Q: How can a small binder grip a surface that mixes greasy and charged side chains across strands, helices and loops?

A: It has to cover the nonpolar patches while leaving polar groups a partner or access to water. Here the target is a SnoaL-like polyketide cyclase from Chitinophaga, and the binder has 63 residues in three helices. All structures and binding effects are computed, not measured.

Q: The target sequence is: MKPIYMLLLVLHTAGLTHAQTIKKGTMEKNKEVVRKLYEEALNKRHLHLLQDLVSPEYTAIQGVKGPAGFETTLNGILKGFADAHWDVQEYIAEGDKVMVRWKFQGTHTGQFAAYAPTGKAVNNDGLGIYQLKDGKVVTTQVYTDRLSFLQQLGILPKEI

The starting binder, our first working design, is: MSRIEAAVLRFVERQSRKPKSGGKKRRPLLKILRILNPPNDGFADLPPIEELREMVKEAREDQ

Computed backbone of the complex, before any changes:
């Protein structure tokens, strides 16, 4: 092996070790962004934080971009469930993603989507996957137990 | 498999077991779960009440 290839191999190995350290630090910072999102912005209604936590490149399902798009979705929840609380159970950071798993608690006292208020309380499991770029949320993927949610509201029967 | 993927699978599998009735008619439940629980950005549009009623009616008639 030529000496120049031995030097290039050493430099590549050192670069991979440094990249692993930066990647770990980034995962911890990303986890803190999602923690602030749930435990401060959402649960404490500190919605001004969304400007710092959500990327301008984020696009809500209704097409509204940036932190305003995220807030529009959240305001829809809060209109239906003014006492909404996300009881966070777990955070997992891997690569550029953070998973958060929660139990949602709220009372259905206002209009939510097509559903007029039922007055019923819900406790509903959810799991969100957040992709971050430069310390800000760029995409979301959320899983909820919607069947149980609709059953608890009395919209769907307990037996199907 | 990653930790995140494992968590998603556990979450999804928990939903598909409801209700658990020892091999009793799970096809209607699975149809409803597929329509109601796609991944989304937090709040996909939920179906109108009439559509939900029709889904339940069709699921029960698939007996």
């Amino acid at each position: 092996m030529k000496p120049i290839y031995m030097l290039l191999l050493v430099l590549h190995t050192a670069g991979l070790t440094h990249a692993q350290t930066i990647k770990k630090g980034t995962m911890e910072k990303n986890k803190e962004v999602v923690r602030k999102l749930y435990e401060e912005a959402l649960n404490k209604r500190h919605l001004h934080l969304l400007q710092d936590l959500v990327s301008p490149e984020y696009t809500a399902i209704q097409g509204v971009k940036g932190p305003a798009g995220f807030e529009t979705t959240l305001n829809g929840i809060l209109k239906g469930f003014a006492d909404a609380h996300w009881d966070v159970q777990e955070y997992i950071a891997e690569g550029d993603k953070v998973m958060v798993r929660w139990k949602f608690q709220g009372t259905h006292t206002g209009q939510f989507a097509a559903y007029a208020p039922t007055g019923k309380a819900v406790n509903n499991d959810g799991l969100g996957i957040y992709q971050l770029k430069d310390g800000k949320v760029v995409t979301t993927q959320v899983y909820t137990d919607r069947l149980s949610f609709l059953q608890q509201l009395g919209i769907l029967p307990k037996e199907i | 498999m990653s930790r995140i993927e494992a968590a998603v699978l556990r979450f999804v599998e928990r939903q598909s077991r409801k209700p658990k009735s020892g091999g009793k008619k799970r096809r209607p439940l699975l149809k409803i779960l597929r329509i109601l629980n796609p991944p989304n950005d937090g709040f996909a549009d939920l179906p109108p009440i009439e559509e939900l009623r029709e889904m339940v009616k069709e699921a029960r008639e698939d007996q």

Mutations always refer to the binder. What does L46→Y/I49→R do, in the loop before helix 3 and in that helix?

A: Computed binding stays about level, so the working design stands. Y46 keeps the leucine's contacts with target F112, Y115 and R146 and adds A113, F149 and L150. However, R49 trades target Y115 for I155, and binder N37 loses a hydrogen bond to the target's R146 backbone. Gains and losses may cancel.

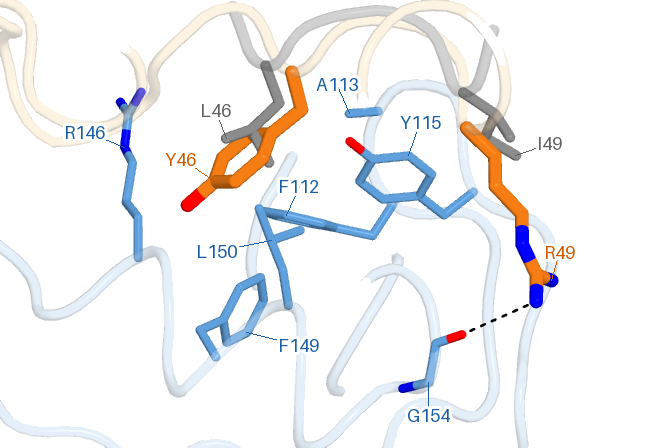
L46→Y/I49→R near target F112, Y115 and F149, with old side chains gray, new ones orange and target residues blue. The close-ups each come from a single predicted structure, whose polar contacts are dashed; the description keeps to bonds found in a majority of the models.

Q: What about F11→Y/V56→T, in helices 1 and 3?

A: The modelled interaction gets much weaker, with no reliable placement of the binder. F11 normally lies against target D125, G126, L127, Y143 and T144, and V56 against I160. Each mutation brings a hydroxyl that may be costly to bury, and either could be responsible.

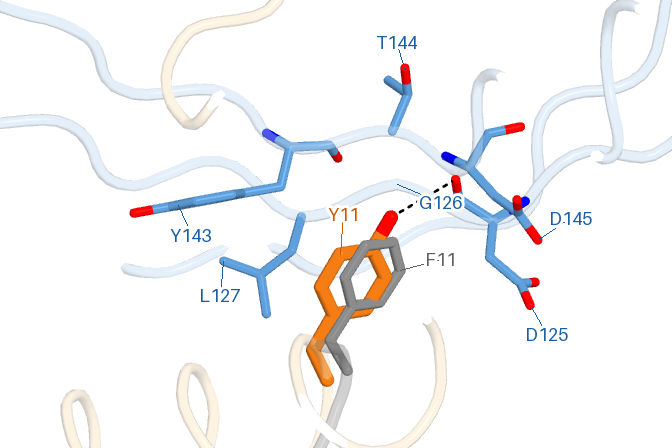
F11→Y with target G126, L127 and Y143.

Q: And R3→M/I4→F, at the start of helix 1?

A: This is computed to be highly unfavorable, and the binding position becomes uncertain. Both original residues touch target I92 and hydrogen-bond to E94 through their backbones. I4 also fits against K97, M99 and I129, where a ring may be too bulky.

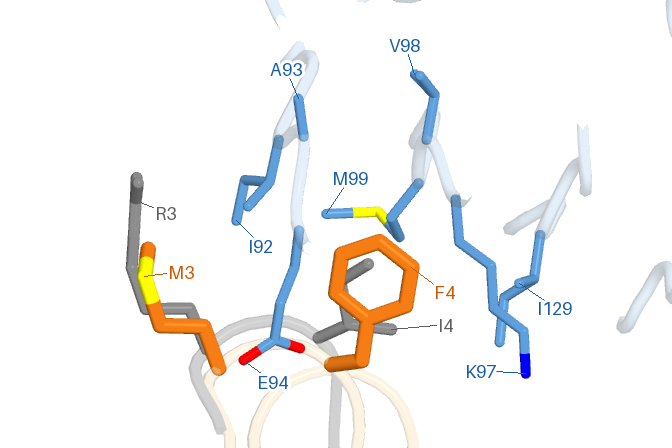
R3→M/I4→F with target I92, E94 and M99.

Q: How does L33→K/P38→E fare, in helix 2 and the following loop?

A: Predicted affinity hardly moves. K33 still meets target L147, plausibly through its hydrocarbon stem, and position 38 only grazes V142 either way. Binder F43 gains contacts while K18 loses its salt bridge to target D145. Neither mutation is kept.

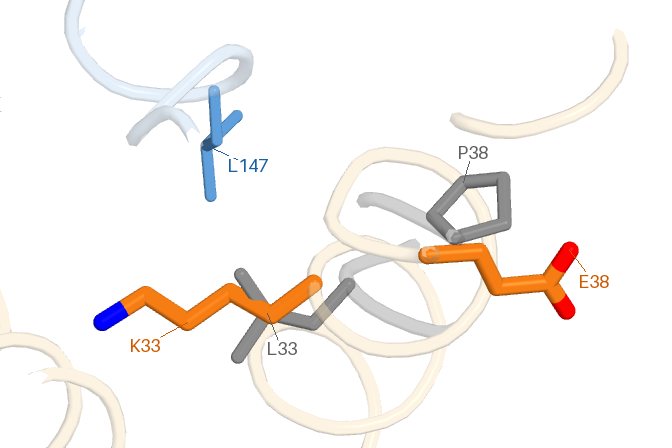
L33→K/P38→E with target L147.

Q: What happens with K18→L/N37→E, in helix 1 and that same loop?

A: Computed binding is essentially unchanged, and the working design stays. Leucine cannot form the salt bridge to target D145, and E37 gives up the hydrogen bond to R146. The binder shifts, and its R14 pairs with target D125, perhaps compensating.

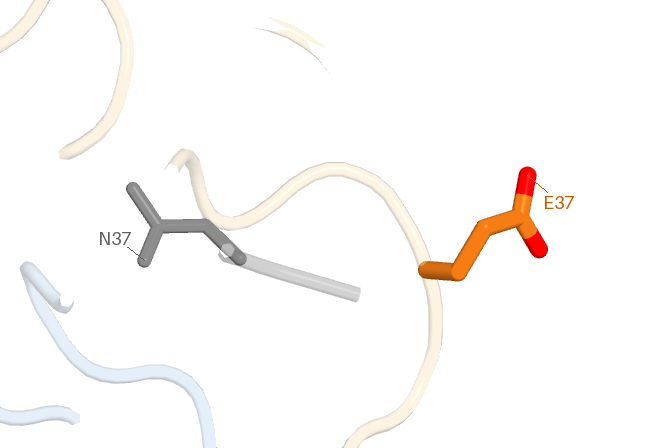
N37→E, with the old binder laid onto the new pose.

Q: What about K25→S/L46→W, both in loops?

A: The modelled interaction gets stronger, making this the working design. Position 25 has no lasting target contact either way. W46 extends the leucine's reach to target A113, F149 and L150, and its broad ring plausibly suits this aromatic patch. Tyrosine reached the same residues without a net gain, though, so ring size or the accompanying mutations may matter.

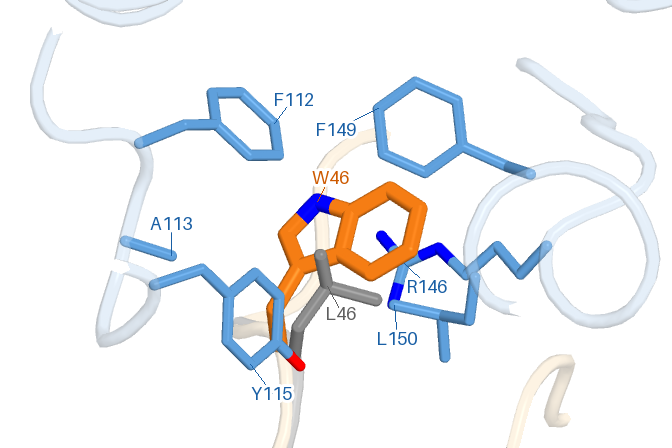
L46→W with target F112, Y115, F149 and L150.

Q: And R3→K/A59→S, near the two ends?

A: Neither a gain nor a loss is predicted, and both are dropped. K3 preserves the contacts with target I92 and E94, including a backbone hydrogen bond that needs no particular side chain. Position 59 still only brushes target I160.

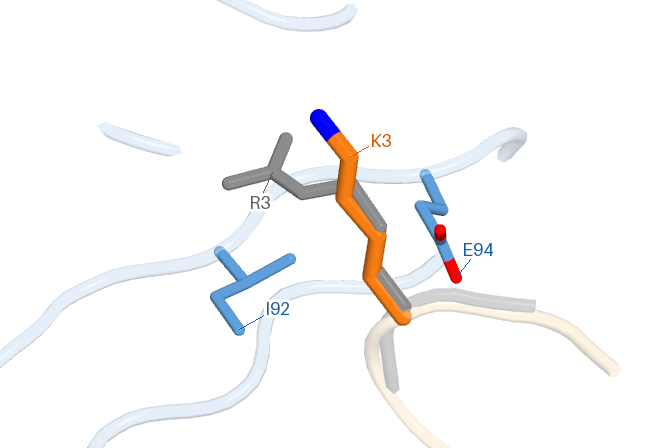
R3→K with target I92 and E94.

Q: What does N37→D/F43→L do to the loop after helix 2?

A: Computed binding goes down. D37 loses the asparagine's light touch on target T144 and R146, while the smaller L43 keeps T73 but loses V142. Binder L36 also leaves target L147 and L150, suggesting poorer nonpolar coverage.

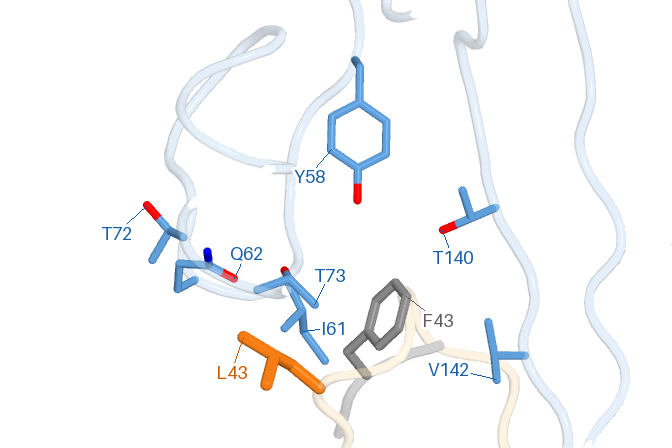
F43→L with target I61, T73 and V142.

Q: How about F11→S/P47→V?

A: The pair is expected to reduce affinity sharply, and no dependable complex emerges. Serine removes the ring covering target G126, L127 and Y143. Valine could also loosen the loop where P47's backbone bonds to target Y115.

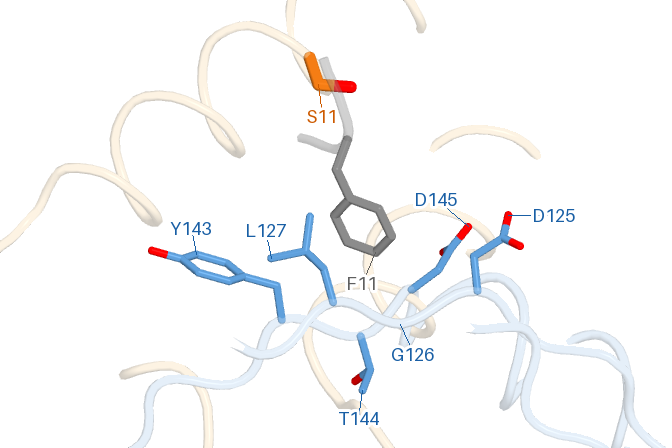
F11→S overlaid on the earlier pose, with target G126, L127 and Y143.

Q: And L52→P/R60→Q, both in helix 3?

A: The modelled interaction weakens. P52 keeps target L150 and gains I155 and L156, but loses Y115. Q60 rests against I160, giving up arginine's hydrogen bond to the E159 backbone. Proline may also distort the helix, offsetting the new contacts.

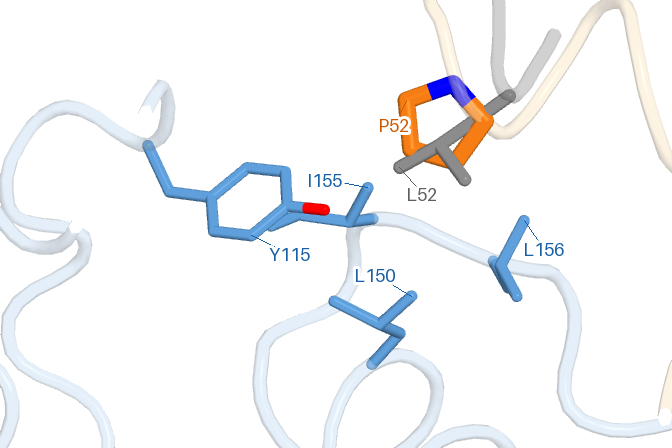
L52→P with target Y115, L150, I155 and L156.

Q: What follows from I4→R/F11→V?

A: Computed binding falls steeply, and the binder finds no convincing position. Arginine brings charge to the patch around target I92, M99 and I129, while valine probably cannot span the surface that F11 covers.

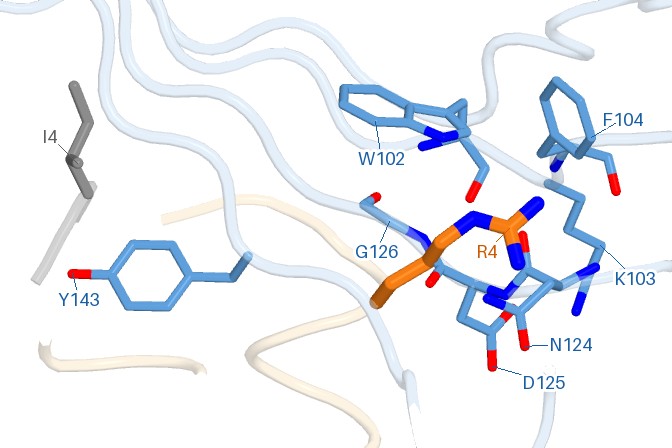
I4→R overlaid on the earlier pose, with target K103, F104 and D125.

Q: What about V12→D/Q15→F, further along helix 1?

A: It is computed to be unfavorable. Position 12 has no persistent target contact either way, and F15 touches target D145 as glutamine did, so the contacts do not explain it. Aspartate may destabilize the helix, or the ring may suit an acidic neighbor poorly.

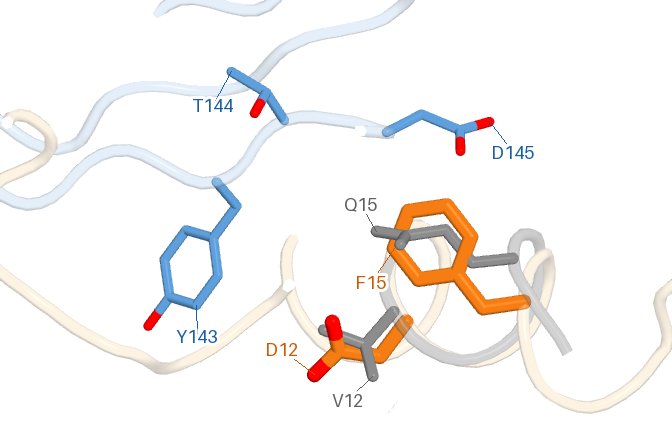
V12→D/Q15→F with target Y143, T144 and D145.

Q: And N37→E/F43→M?

A: Affinity is expected to drop. E37 moves onto target Y143, and M43 exchanges V142 for I77. Despite new salt bridges, binder L36 again loses target L147 and L150. N37→E appeared earlier in a neutral pair, so it is not clearly the cause.

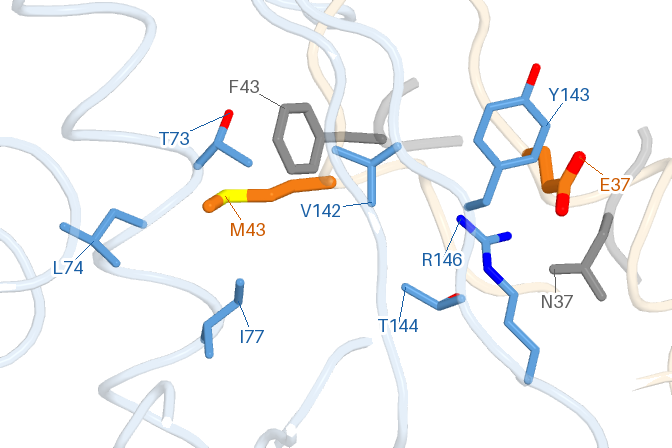
N37→E/F43→M with target T73, I77 and Y143.

Q: How does R3→L/N37→S compare?

A: Computed binding goes down. L3 retains the backbone bond to target E94 but loses I92, and S37 just skims Y143. Binder L36 once more separates from target L147 and L150, hinting that N37 helps position its neighbor.

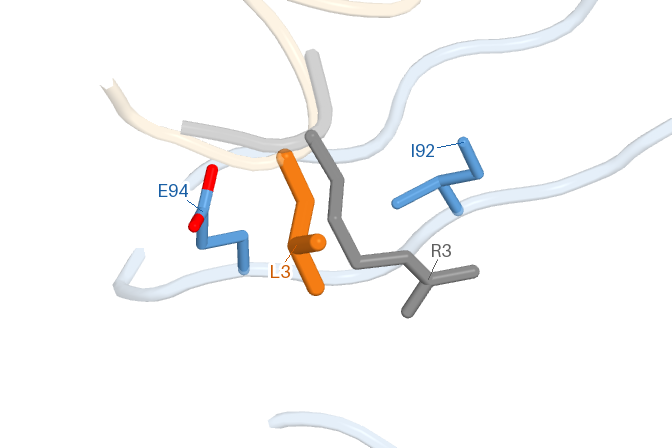
R3→L with target I92 and E94.

Q: What about D41→G/P47→Y, in the loop before helix 3?

A: This is expected to enhance affinity, and it becomes the working design. Position 41 stays at the margin, its light contacts shifting toward target Q141 and Y143, and Y47 keeps the backbone bond to Y115. Elsewhere, binder N37 gains a hydrogen bond to target D145 and binder L29 reaches I160, although L36 loses L150. Replacing aspartate and proline may let the loop settle differently.

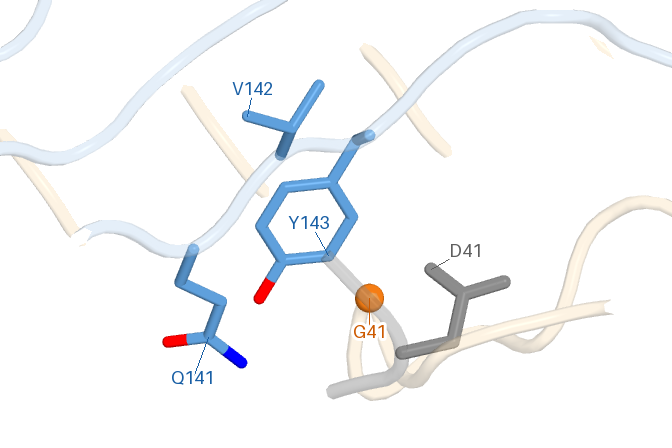
D41→G with target Q141, V142 and Y143, the old binder laid onto the new pose.

Q: And V8→I/Q15→N, in helix 1?

A: The modelled interaction becomes far weaker. V8 touches target L127, I129 and Y143, whereas I8 keeps only I129. N15 still meets D145. One extra carbon may spoil a close fit, though the shorter side chain at 15 could contribute.

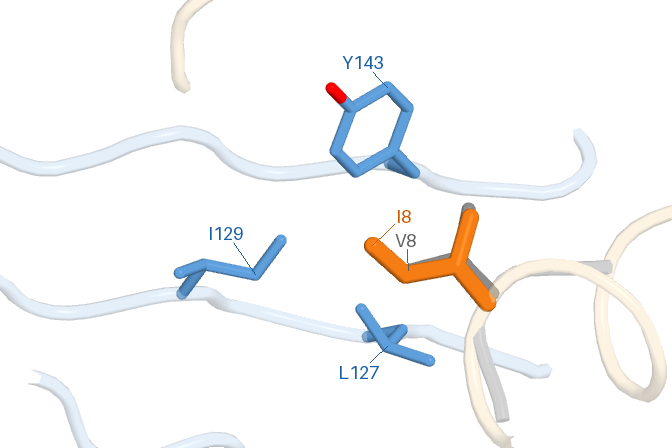
V8→I with target L127, I129 and Y143.

Q: What does R3→L/G22→Q do?

A: Computed binding goes up, and both mutations are kept. L3 again loses target I92 while holding the backbone bond to E94. Loop residue Q22 reaches target E159, where glycine had no stable contact. Since R3→L also featured in an unfavorable pair, Q22 is the likelier contributor, though it is never tested alone.

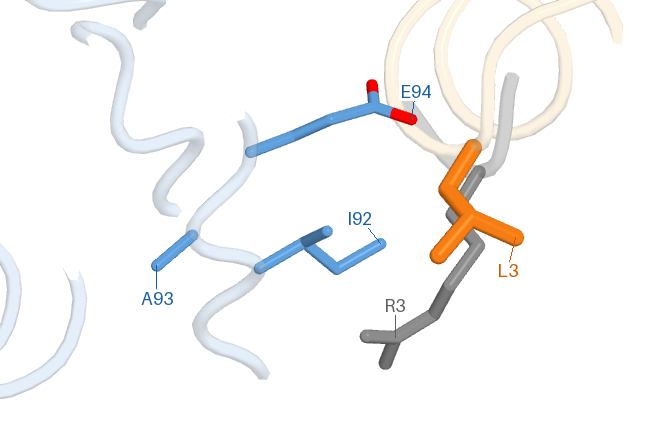
R3→L with target I92, A93 and E94.

Q: Which design comes out best overall?

A: That last one, carrying R3→L/G22→Q/K25→S/D41→G/L46→W/P47→Y. Its predicted binding is far stronger than at the start, with a confidently modelled interface.

Its sequence is: MSLIEAAVLRFVERQSRKPKSQGKSRRPLLKILRILNPPNGGFADWYPIEELREMVKEAREDQ

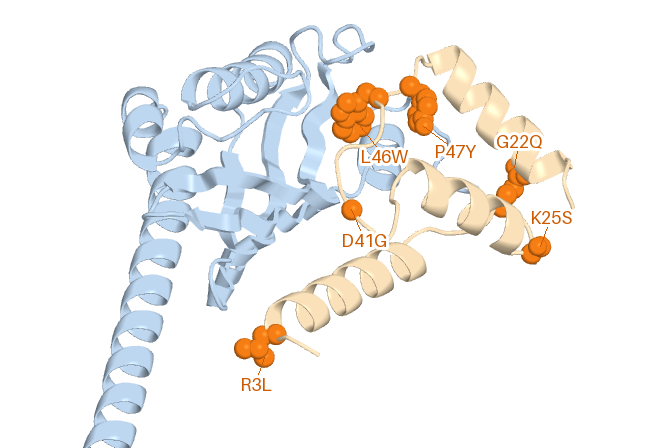
The final complex, target pale blue and binder pale orange, with mutated side chains as orange spheres.

Q: So what does this target want from a binder?

A: The predictions favor closely fitted nonpolar side chains on helix 1: I4 against target I92, M99 and I129, V8 against L127 and Y143, and F11 over G126 and L127. Every design altering one of these loses heavily in computed binding, albeit always alongside a second mutation.

They also favor a large aromatic, W46, among target F112, Y115 and F149, supported by binder L36, I49 and L52 around target L147, L150 and Y115. Polar groups complete the interface: binder K18 and N37 meet target D145, R60 bonds to the E159 backbone, and the backbone at 3, 4 and 47 bonds to target E94 and Y115. Binder positions 3, 33, 38 and 59 appear more forgiving.

The predictions argue against changing size or polarity at 4, 8 and 11, putting proline at 52, or making loop changes that pull L36 away from target L147.